Target, Peptidase M15A C-terminal domain-containing protein: MLEFKPGVSVDGIKKEIITIICFLGYVFESMGKPLVITSCTDGKHMKGSKHYSGNAIDIRSRHLTKKEIDSLISRFKFWFDKDYDIVLEKDHIHVEYDPH

Starting antibody Fv, numbered sequentially along each chain: VH: EVQLQQSGAELVRPGASVKLSCTTSGFDITDIIVHWVKQRPEQGLEWIGRLFAPLNLIKYDPKFQGKATITVDTSSNTAYLHLSSLTSEDTAVYYCDGQIFVTYDNYWGPGTSVTVSS VL: DIVMTQSPSSLTVTTGEKVTMTCKSSQSNYDEGTKENWITWYQQKPGQSPKLLIYWVSNRDSGVPDRFTGSGSGTDFTLSISGVQAEDLAVYYCQNQGYTQHTFGAGTKLELK

Folding the sequences together gives this model.
Amino acid sequence: MLEFKPGVSVDGIKKEIITIICFLGYVFESMGKPLVITSCTDGKHMKGSKHYSGNAIDIRSRHLTKKEIDSLISRFKFWFDKDYDIVLEKDHIHVEYDPH
Amino acid sequence: EVQLQQSGAELVRPGASVKLSCTTSGFDITDIIVHWVKQRPEQGLEWIGRLFAPLNLIKYDPKFQGKATITVDTSSNTAYLHLSSLTSEDTAVYYCDGQIFVTYDNYWGPGTSVTVSS
Amino acid sequence: DIVMTQSPSSLTVTTGEKVTMTCKSSQSNYDEGTKENWITWYQQKPGQSPKLLIYWVSNRDSGVPDRFTGSGSGTDFTLSISGVQAEDLAVYYCQNQGYTQHTFGAGTKLELK
Repeated sequence: MLEFKPGVSVDGIKKEIITIICFLGYVFESMGKPLVITSCTDGKHMKGSKHYSGNAIDIRSRHLTKKEIDSLISRFKFWFDKDYDIVLEKDHIHVEYDPH
Repeated sequence: EVQLQQSGAELVRPGASVKLSCTTSGFDITDIIVHWVKQRPEQGLEWIGRLFAPLNLIKYDPKFQGKATITVDTSSNTAYLHLSSLTSEDTAVYYCDGQIFVTYDNYWGPGTSVTVSS
Repeated sequence: DIVMTQSPSSLTVTTGEKVTMTCKSSQSNYDEGTKENWITWYQQKPGQSPKLLIYWVSNRDSGVPDRFTGSGSGTDFTLSISGVQAEDLAVYYCQNQGYTQHTFGAGTKLELK
């Protein structure tokens, strides 16, 4: 149930993001919904974006209920500590590896 | 029906080890996060750690690092809590709590009583 | 570490009264991503396992009566029971579901006079 929006590039993706994708794959499978990656190393982002270094992904959220989004973010934050960020935006979720 | 089953009461000596089990019924252990929680007499609930079985991801509260070890056997739908070097402070009821990803619903096991006595 | 401080430690009330108990977090558990505070309330009746009442500050779990109301923001959270009934006798625990650990408060014991 892993899908990529047309035009998404994973060239240069880092292993930390691959682990995130695997974890999210299990979460979405348990919900019976597709994990859809909408951006990785492709597209235009702000200067210094973790997308450009393969340290971020955007995933689709519009097919999820509020309760499902809340659950997803809670589970992510428990497993992936202060070196990882997850942010709900208007119609997608942004996830990045940003070690301090 | 969705249930968590836990192993029976343990009476053990100080310095010994004990291995507690938590088995899912009515669902696969890989579909939930399993939490372990300690409750001493006259005290509240203490979170020990959690397990995500498919990726063998385990997190412990720092207070339980070195005391508790969580393992899983997915083929038997069973999670384990191993407690080492037991002292009177380890006398408690130990719960497993299964949390469904989709609904936030929790399904608590009945608890296993551990008594550390000389 | 995040400390969850519940007060009072016990309450003695008469059926039909309104009860309010509080839970204070030593650090914010506000999540910028979800715009929510990750506070959960449990009910534990004598001899039973804990049962989920309220998740994310104010959302009642399925089958939880309307008389249970969760509220709060920042570091201060409240569980209220309007019109306490005999079956509400329990210890009530709040829990922080923060980044690296889940911390429980010490509980508030509800008793009837």

Every structure and binding outcome described here is a computational prediction rather than a measurement.

## Design 1: VH P54M

VH P54M, in CDR-H2, is expected to reduce affinity relative to the starting design, the initial reference. The proline rests against target Y26, whereas the methionine variant cannot be placed reliably on the target. A flexible residue may fail to preserve the loop shape that proline imposes. The change is dropped.

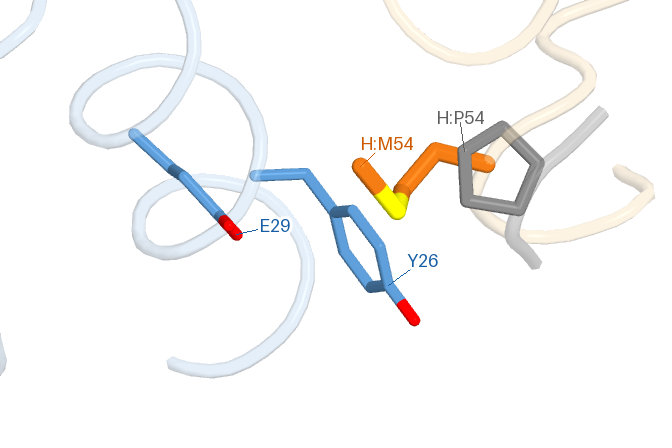
VH P54M overlaid on the reference pose near target Y26 and E29, with the old side chain gray, the new one orange and target residues blue. Only one of the repeated predictions is pictured each time, with dashes for its possible hydrogen bonds; some don't hold up in repeat predictions, and the text doesn't count them.

## Design 2: VL Y55F

The framework change VL Y55F is expected to hurt binding and is discarded. The tyrosine has no consistent target contact in the reference, yet removing its hydroxyl leaves the binding mode uncertain. The contacts do not explain this result.

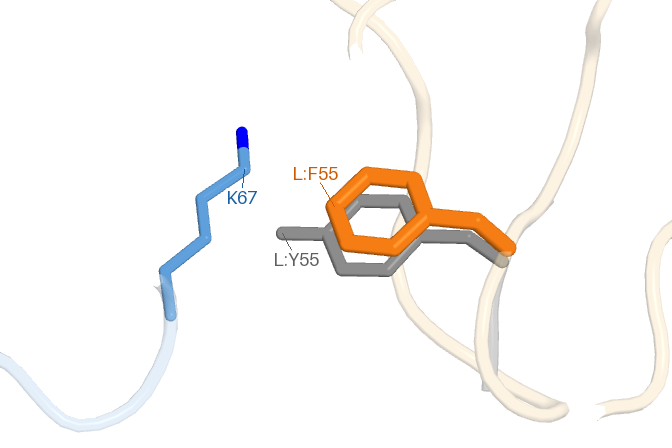
VL Y55F overlaid on the reference pose, with target K67.

## Design 3: VH L51N

With VH L51N in CDR-H2, affinity is expected to fall. The leucine only grazes target W79, and the variant yields no dependable complex. Polar asparagine may disturb hydrophobic packing that supports the loop. Leucine stays.

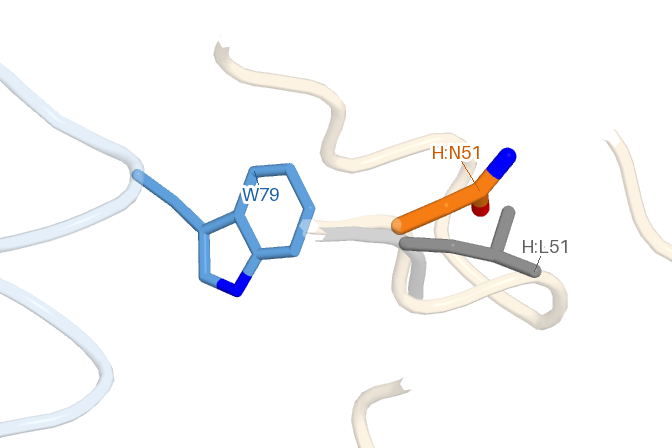
VH L51N overlaid on the reference pose, with target W79.

## Design 4: VH L55F

VH L55F, in CDR-H2, is expected to enhance affinity. Leucine lies against target C22 and F23; phenylalanine keeps both contacts and also reaches Y26, plausibly covering this hydrophobic patch more fully. Elsewhere, VH T30 gains a hydrogen bond to target Y26 and VH Y104 meets target K67, although VL E36 approaches the similarly charged target D70. This design becomes the reference.

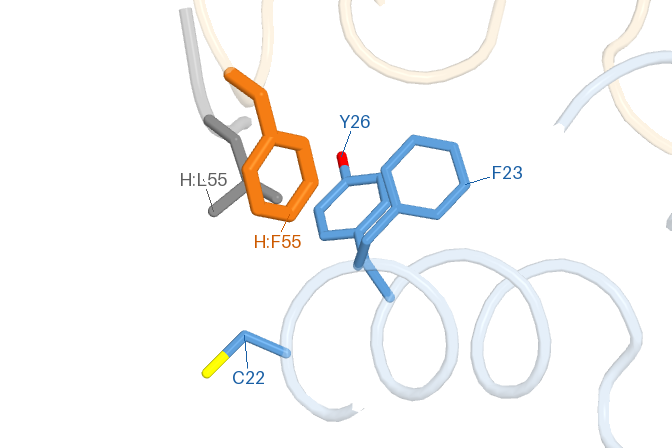
VH L55F with target C22, F23 and Y26.

## Design 5: VH Q99E

In CDR-H3, VH Q99E is expected to help binding. Glutamine simply lies against target R75, while glutamate forms a salt bridge with it. Because the side chains are nearly the same size, the added negative charge is the likely benefit. The reference now carries VH L55F+Q99E.

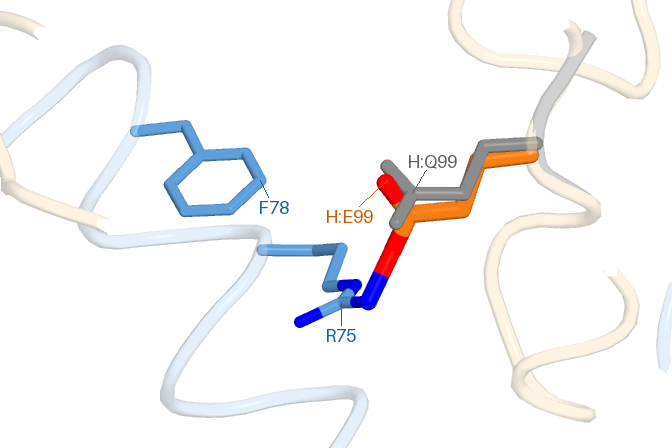
VH Q99E with target R75 and F78.

## Design 6: VH P54Y

VH P54Y is expected to reduce affinity sharply and is rejected. Proline contacts target Y26 in the reference, but no reliable arrangement emerges with tyrosine. Both methionine and tyrosine fare poorly here, suggesting that the position needs proline's compact size or its backbone constraint.

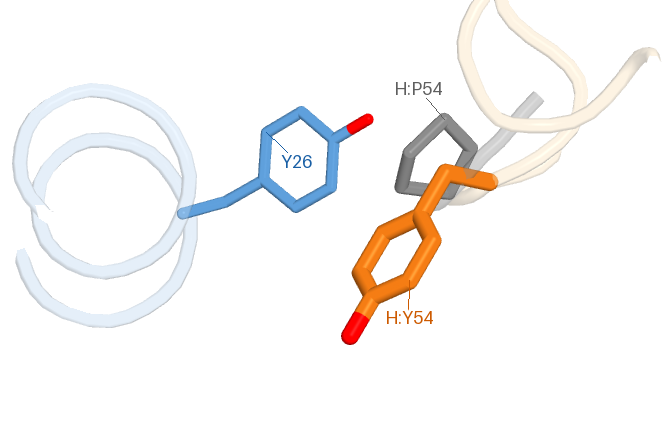
VH P54Y with target Y26.

## Design 7: VH I58V

The CDR-H2 change VH I58V is expected to hurt binding greatly, so isoleucine is retained. It makes only marginal contact with target W79, and the valine variant has no well-defined placement. Direct contacts cannot account for so large an effect from removing one carbon.

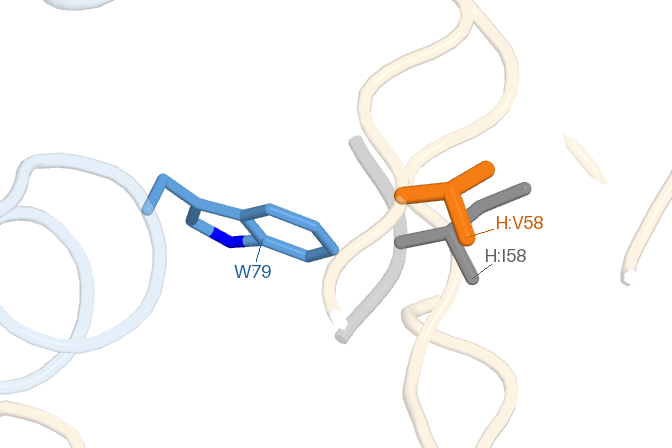
VH I58V with target W79.

## Design 8: VL E36N

For VL E36N, in CDR-L1, a large loss of affinity is expected. Glutamate forms a salt bridge with target K66 while sitting near acidic target D70; with asparagine, the complex is no longer modelled with confidence. The attraction to lysine may outweigh the repulsion from aspartate. Glutamate is kept.

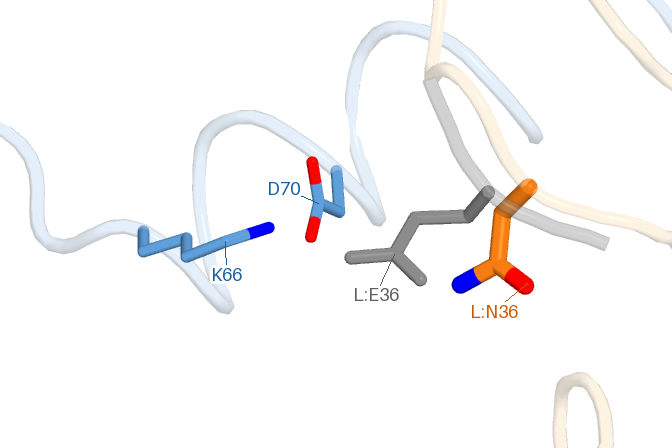
VL E36N with target K66 and D70.

## Design 9: VH R50Q

VH R50Q, in CDR-H2, is expected to leave affinity about the same. Glutamine preserves the packing against target F78 and W79 but lacks arginine's hydrogen bond to the F78 backbone. VH W47 and K59 gain contact with target F78, while VH F101 and Y104 lose hydrogen bonds to target S71. Such shifts may cancel out, and the reference stands.

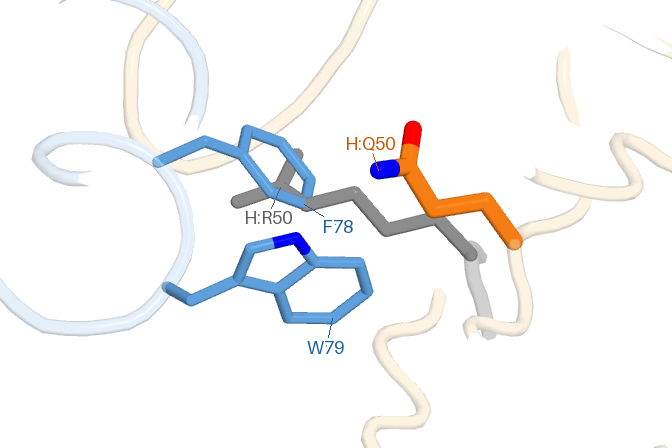
VH R50Q with target F78 and W79.

## Design 10: VH I33E

VH I33E, in CDR-H1, is expected to enhance affinity greatly. Isoleucine offers only nonpolar contact to target R75, F78 and W79. Glutamate still lies along R75, but also forms a salt bridge with it and a hydrogen bond to W79. The carboxylate probably suits this site because it can engage both the arginine's charge and the tryptophan's ring NH.

Nearby, VH D31 gains a hydrogen bond to target S30, and VH W47 meets target F78. There are apparent costs: VH R50 loses its hydrogen bond to target F78 and sits close to the positive R75, and VH F101 loses contact with target F23 and V27. The reference becomes VH I33E+L55F+Q99E.

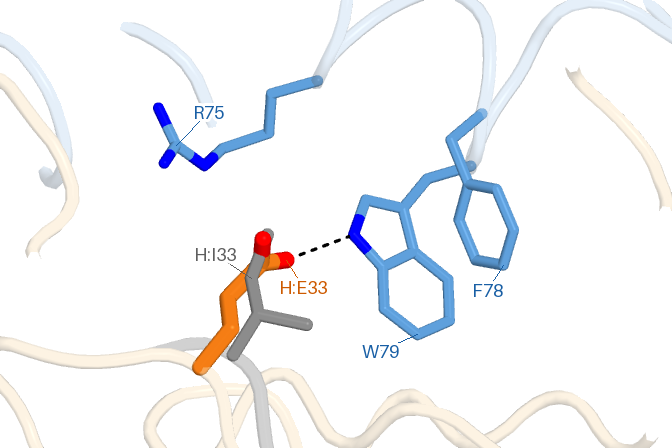
VH I33E with target R75, F78 and W79.

## Design 11: VL W38Y

The CDR-L1 change VL W38Y is expected to have little effect and is not adopted. Tryptophan rests against target D70 and S74; tyrosine keeps the S74 contact and hydrogen-bonds to the D70 backbone. Either aromatic residue appears to serve.

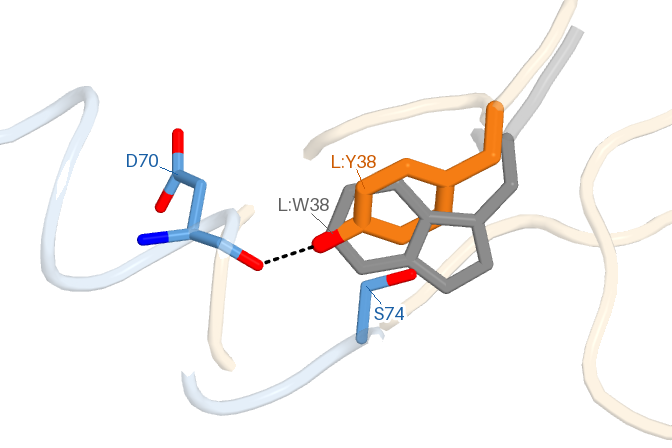
VL W38Y with target D70 and S74.

## Design 12: VH I58V

Applied to the current reference, VH I58V is expected neither to help nor to hurt. Both residues merely brush target W79. VH F101 gains contact with target V27, while VH T30 and D31 lose hydrogen bonds. The contrast with design 7 may mean that the interface containing VH E33 is more tolerant. Isoleucine remains.

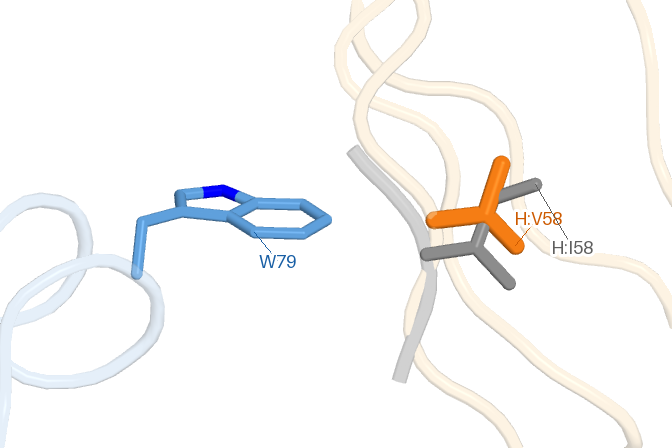
VH I58V beside target W79.

## Design 13: VH F55I

With VH F55I, expected affinity is essentially unchanged. Isoleucine holds target F23 and Y26 but gives up C22, and other contacts shift in both directions. An aromatic ring therefore seems unnecessary in this background. Reaching target Y26, which the original leucine does not do, may matter more. The reference keeps phenylalanine.

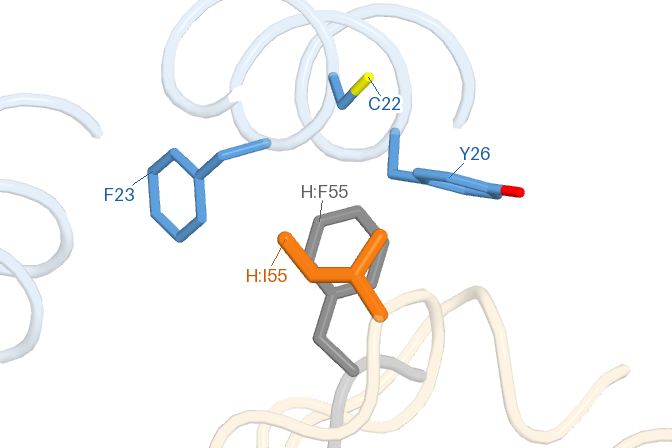
VH F55I with target C22, F23 and Y26.

## Design 14: VH D31T

VH D31T, in CDR-H1, is expected to be roughly neutral and is not carried forward. Aspartate hydrogen-bonds to target S30, whereas threonine makes no persistent contact. That bond probably contributes little.

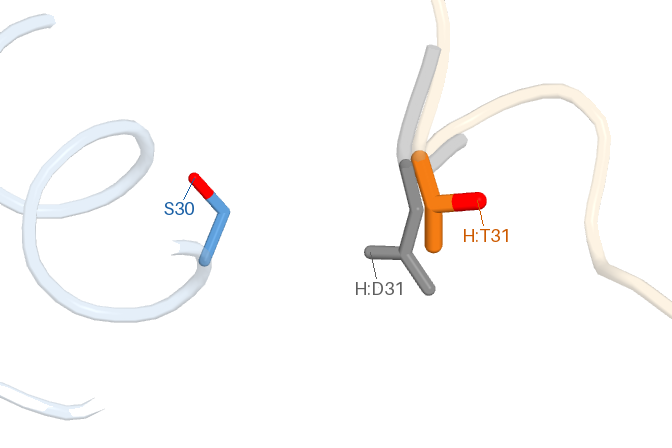
VH D31T with target S30.

## Design 15: VH L57M

In CDR-H2, VH L57M is expected to make little difference to affinity. Methionine retains leucine's contacts with target F23 and W79 and extends to F80. Its greater flexibility may offset the added contact. Leucine is retained.

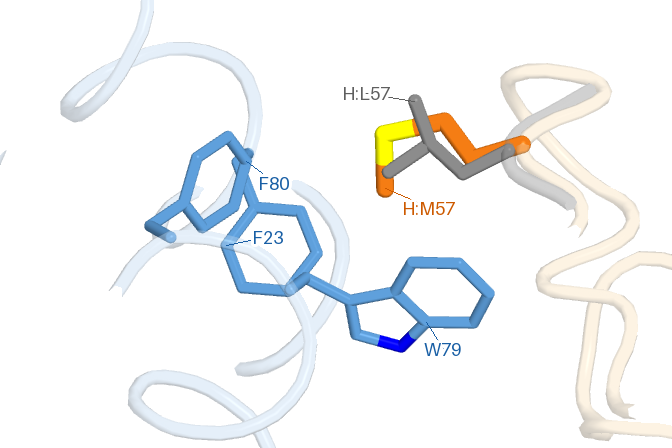
VH L57M with target F23, W79 and F80.

## Design 16: VH V102E

After the CDR-H3 change VH V102E, affinity is expected to stay about level. Valine and glutamate both lie against target M31, and the carboxylate finds no charged partner, which may explain why it adds nothing. The reference is unchanged.

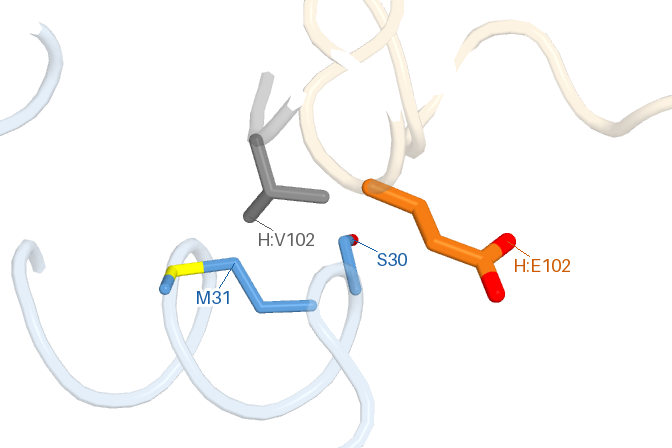
VH V102E with target S30 and M31, the reference binder overlaid on the new pose.

## Final design

The best design carries VH I33E+L55F+Q99E with the original VL, and is expected to bind far more strongly than the starting design.

Final sequence: VH: EVQLQQSGAELVRPGASVKLSCTTSGFDITDIEVHWVKQRPEQGLEWIGRLFAPFNLIKYDPKFQGKATITVDTSSNTAYLHLSSLTSEDTAVYYCDGEIFVTYDNYWGPGTSVTVSS VL: DIVMTQSPSSLTVTTGEKVTMTCKSSQSNYDEGTKENWITWYQQKPGQSPKLLIYWVSNRDSGVPDRFTGSGSGTDFTLSISGVQAEDLAVYYCQNQGYTQHTFGAGTKLELK

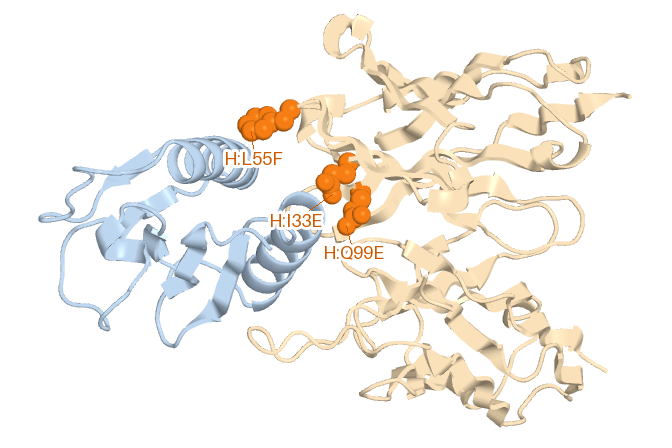
The whole final complex, with the target pale blue, the binder pale orange and side chains that differ from the start as orange spheres.

## What the predictions favor

The predictions favor acidic side chains around target R75. Glutamate at VH 33 gives the largest expected gain, pairing with R75 and hydrogen-bonding to target W79. Glutamate at VH 99 is also expected to help, although its salt bridge is not a steady feature of the confidently modelled final complex.

Hydrophobic residues cover the neighboring helical surface. VH F52, P54, F55 and L57 together engage target C22, F23, Y26, V27 and W79, while VH W47, VL Y99 and VL H102 meet target F78. VH F101 adds backbone hydrogen bonds to target S71 and R75. Several of these positions are never varied, so their importance is inferred from contacts alone. Phenylalanine or isoleucine suits VH 55, leucine or methionine suits VH 57, and tryptophan or tyrosine suits VL 38. Acidic VL E36 and D31 pair with target K66 and K77, respectively.

The predictions argue against replacing VH P54 with a larger residue, neutralizing VL E36, placing asparagine at VH 51 or removing the hydroxyl of VL Y55. Isoleucine is the safer choice at VH 58, where the effect of valine depends on the background. VH 31, 50 and 102 tolerate the changes tried, with no expected gain.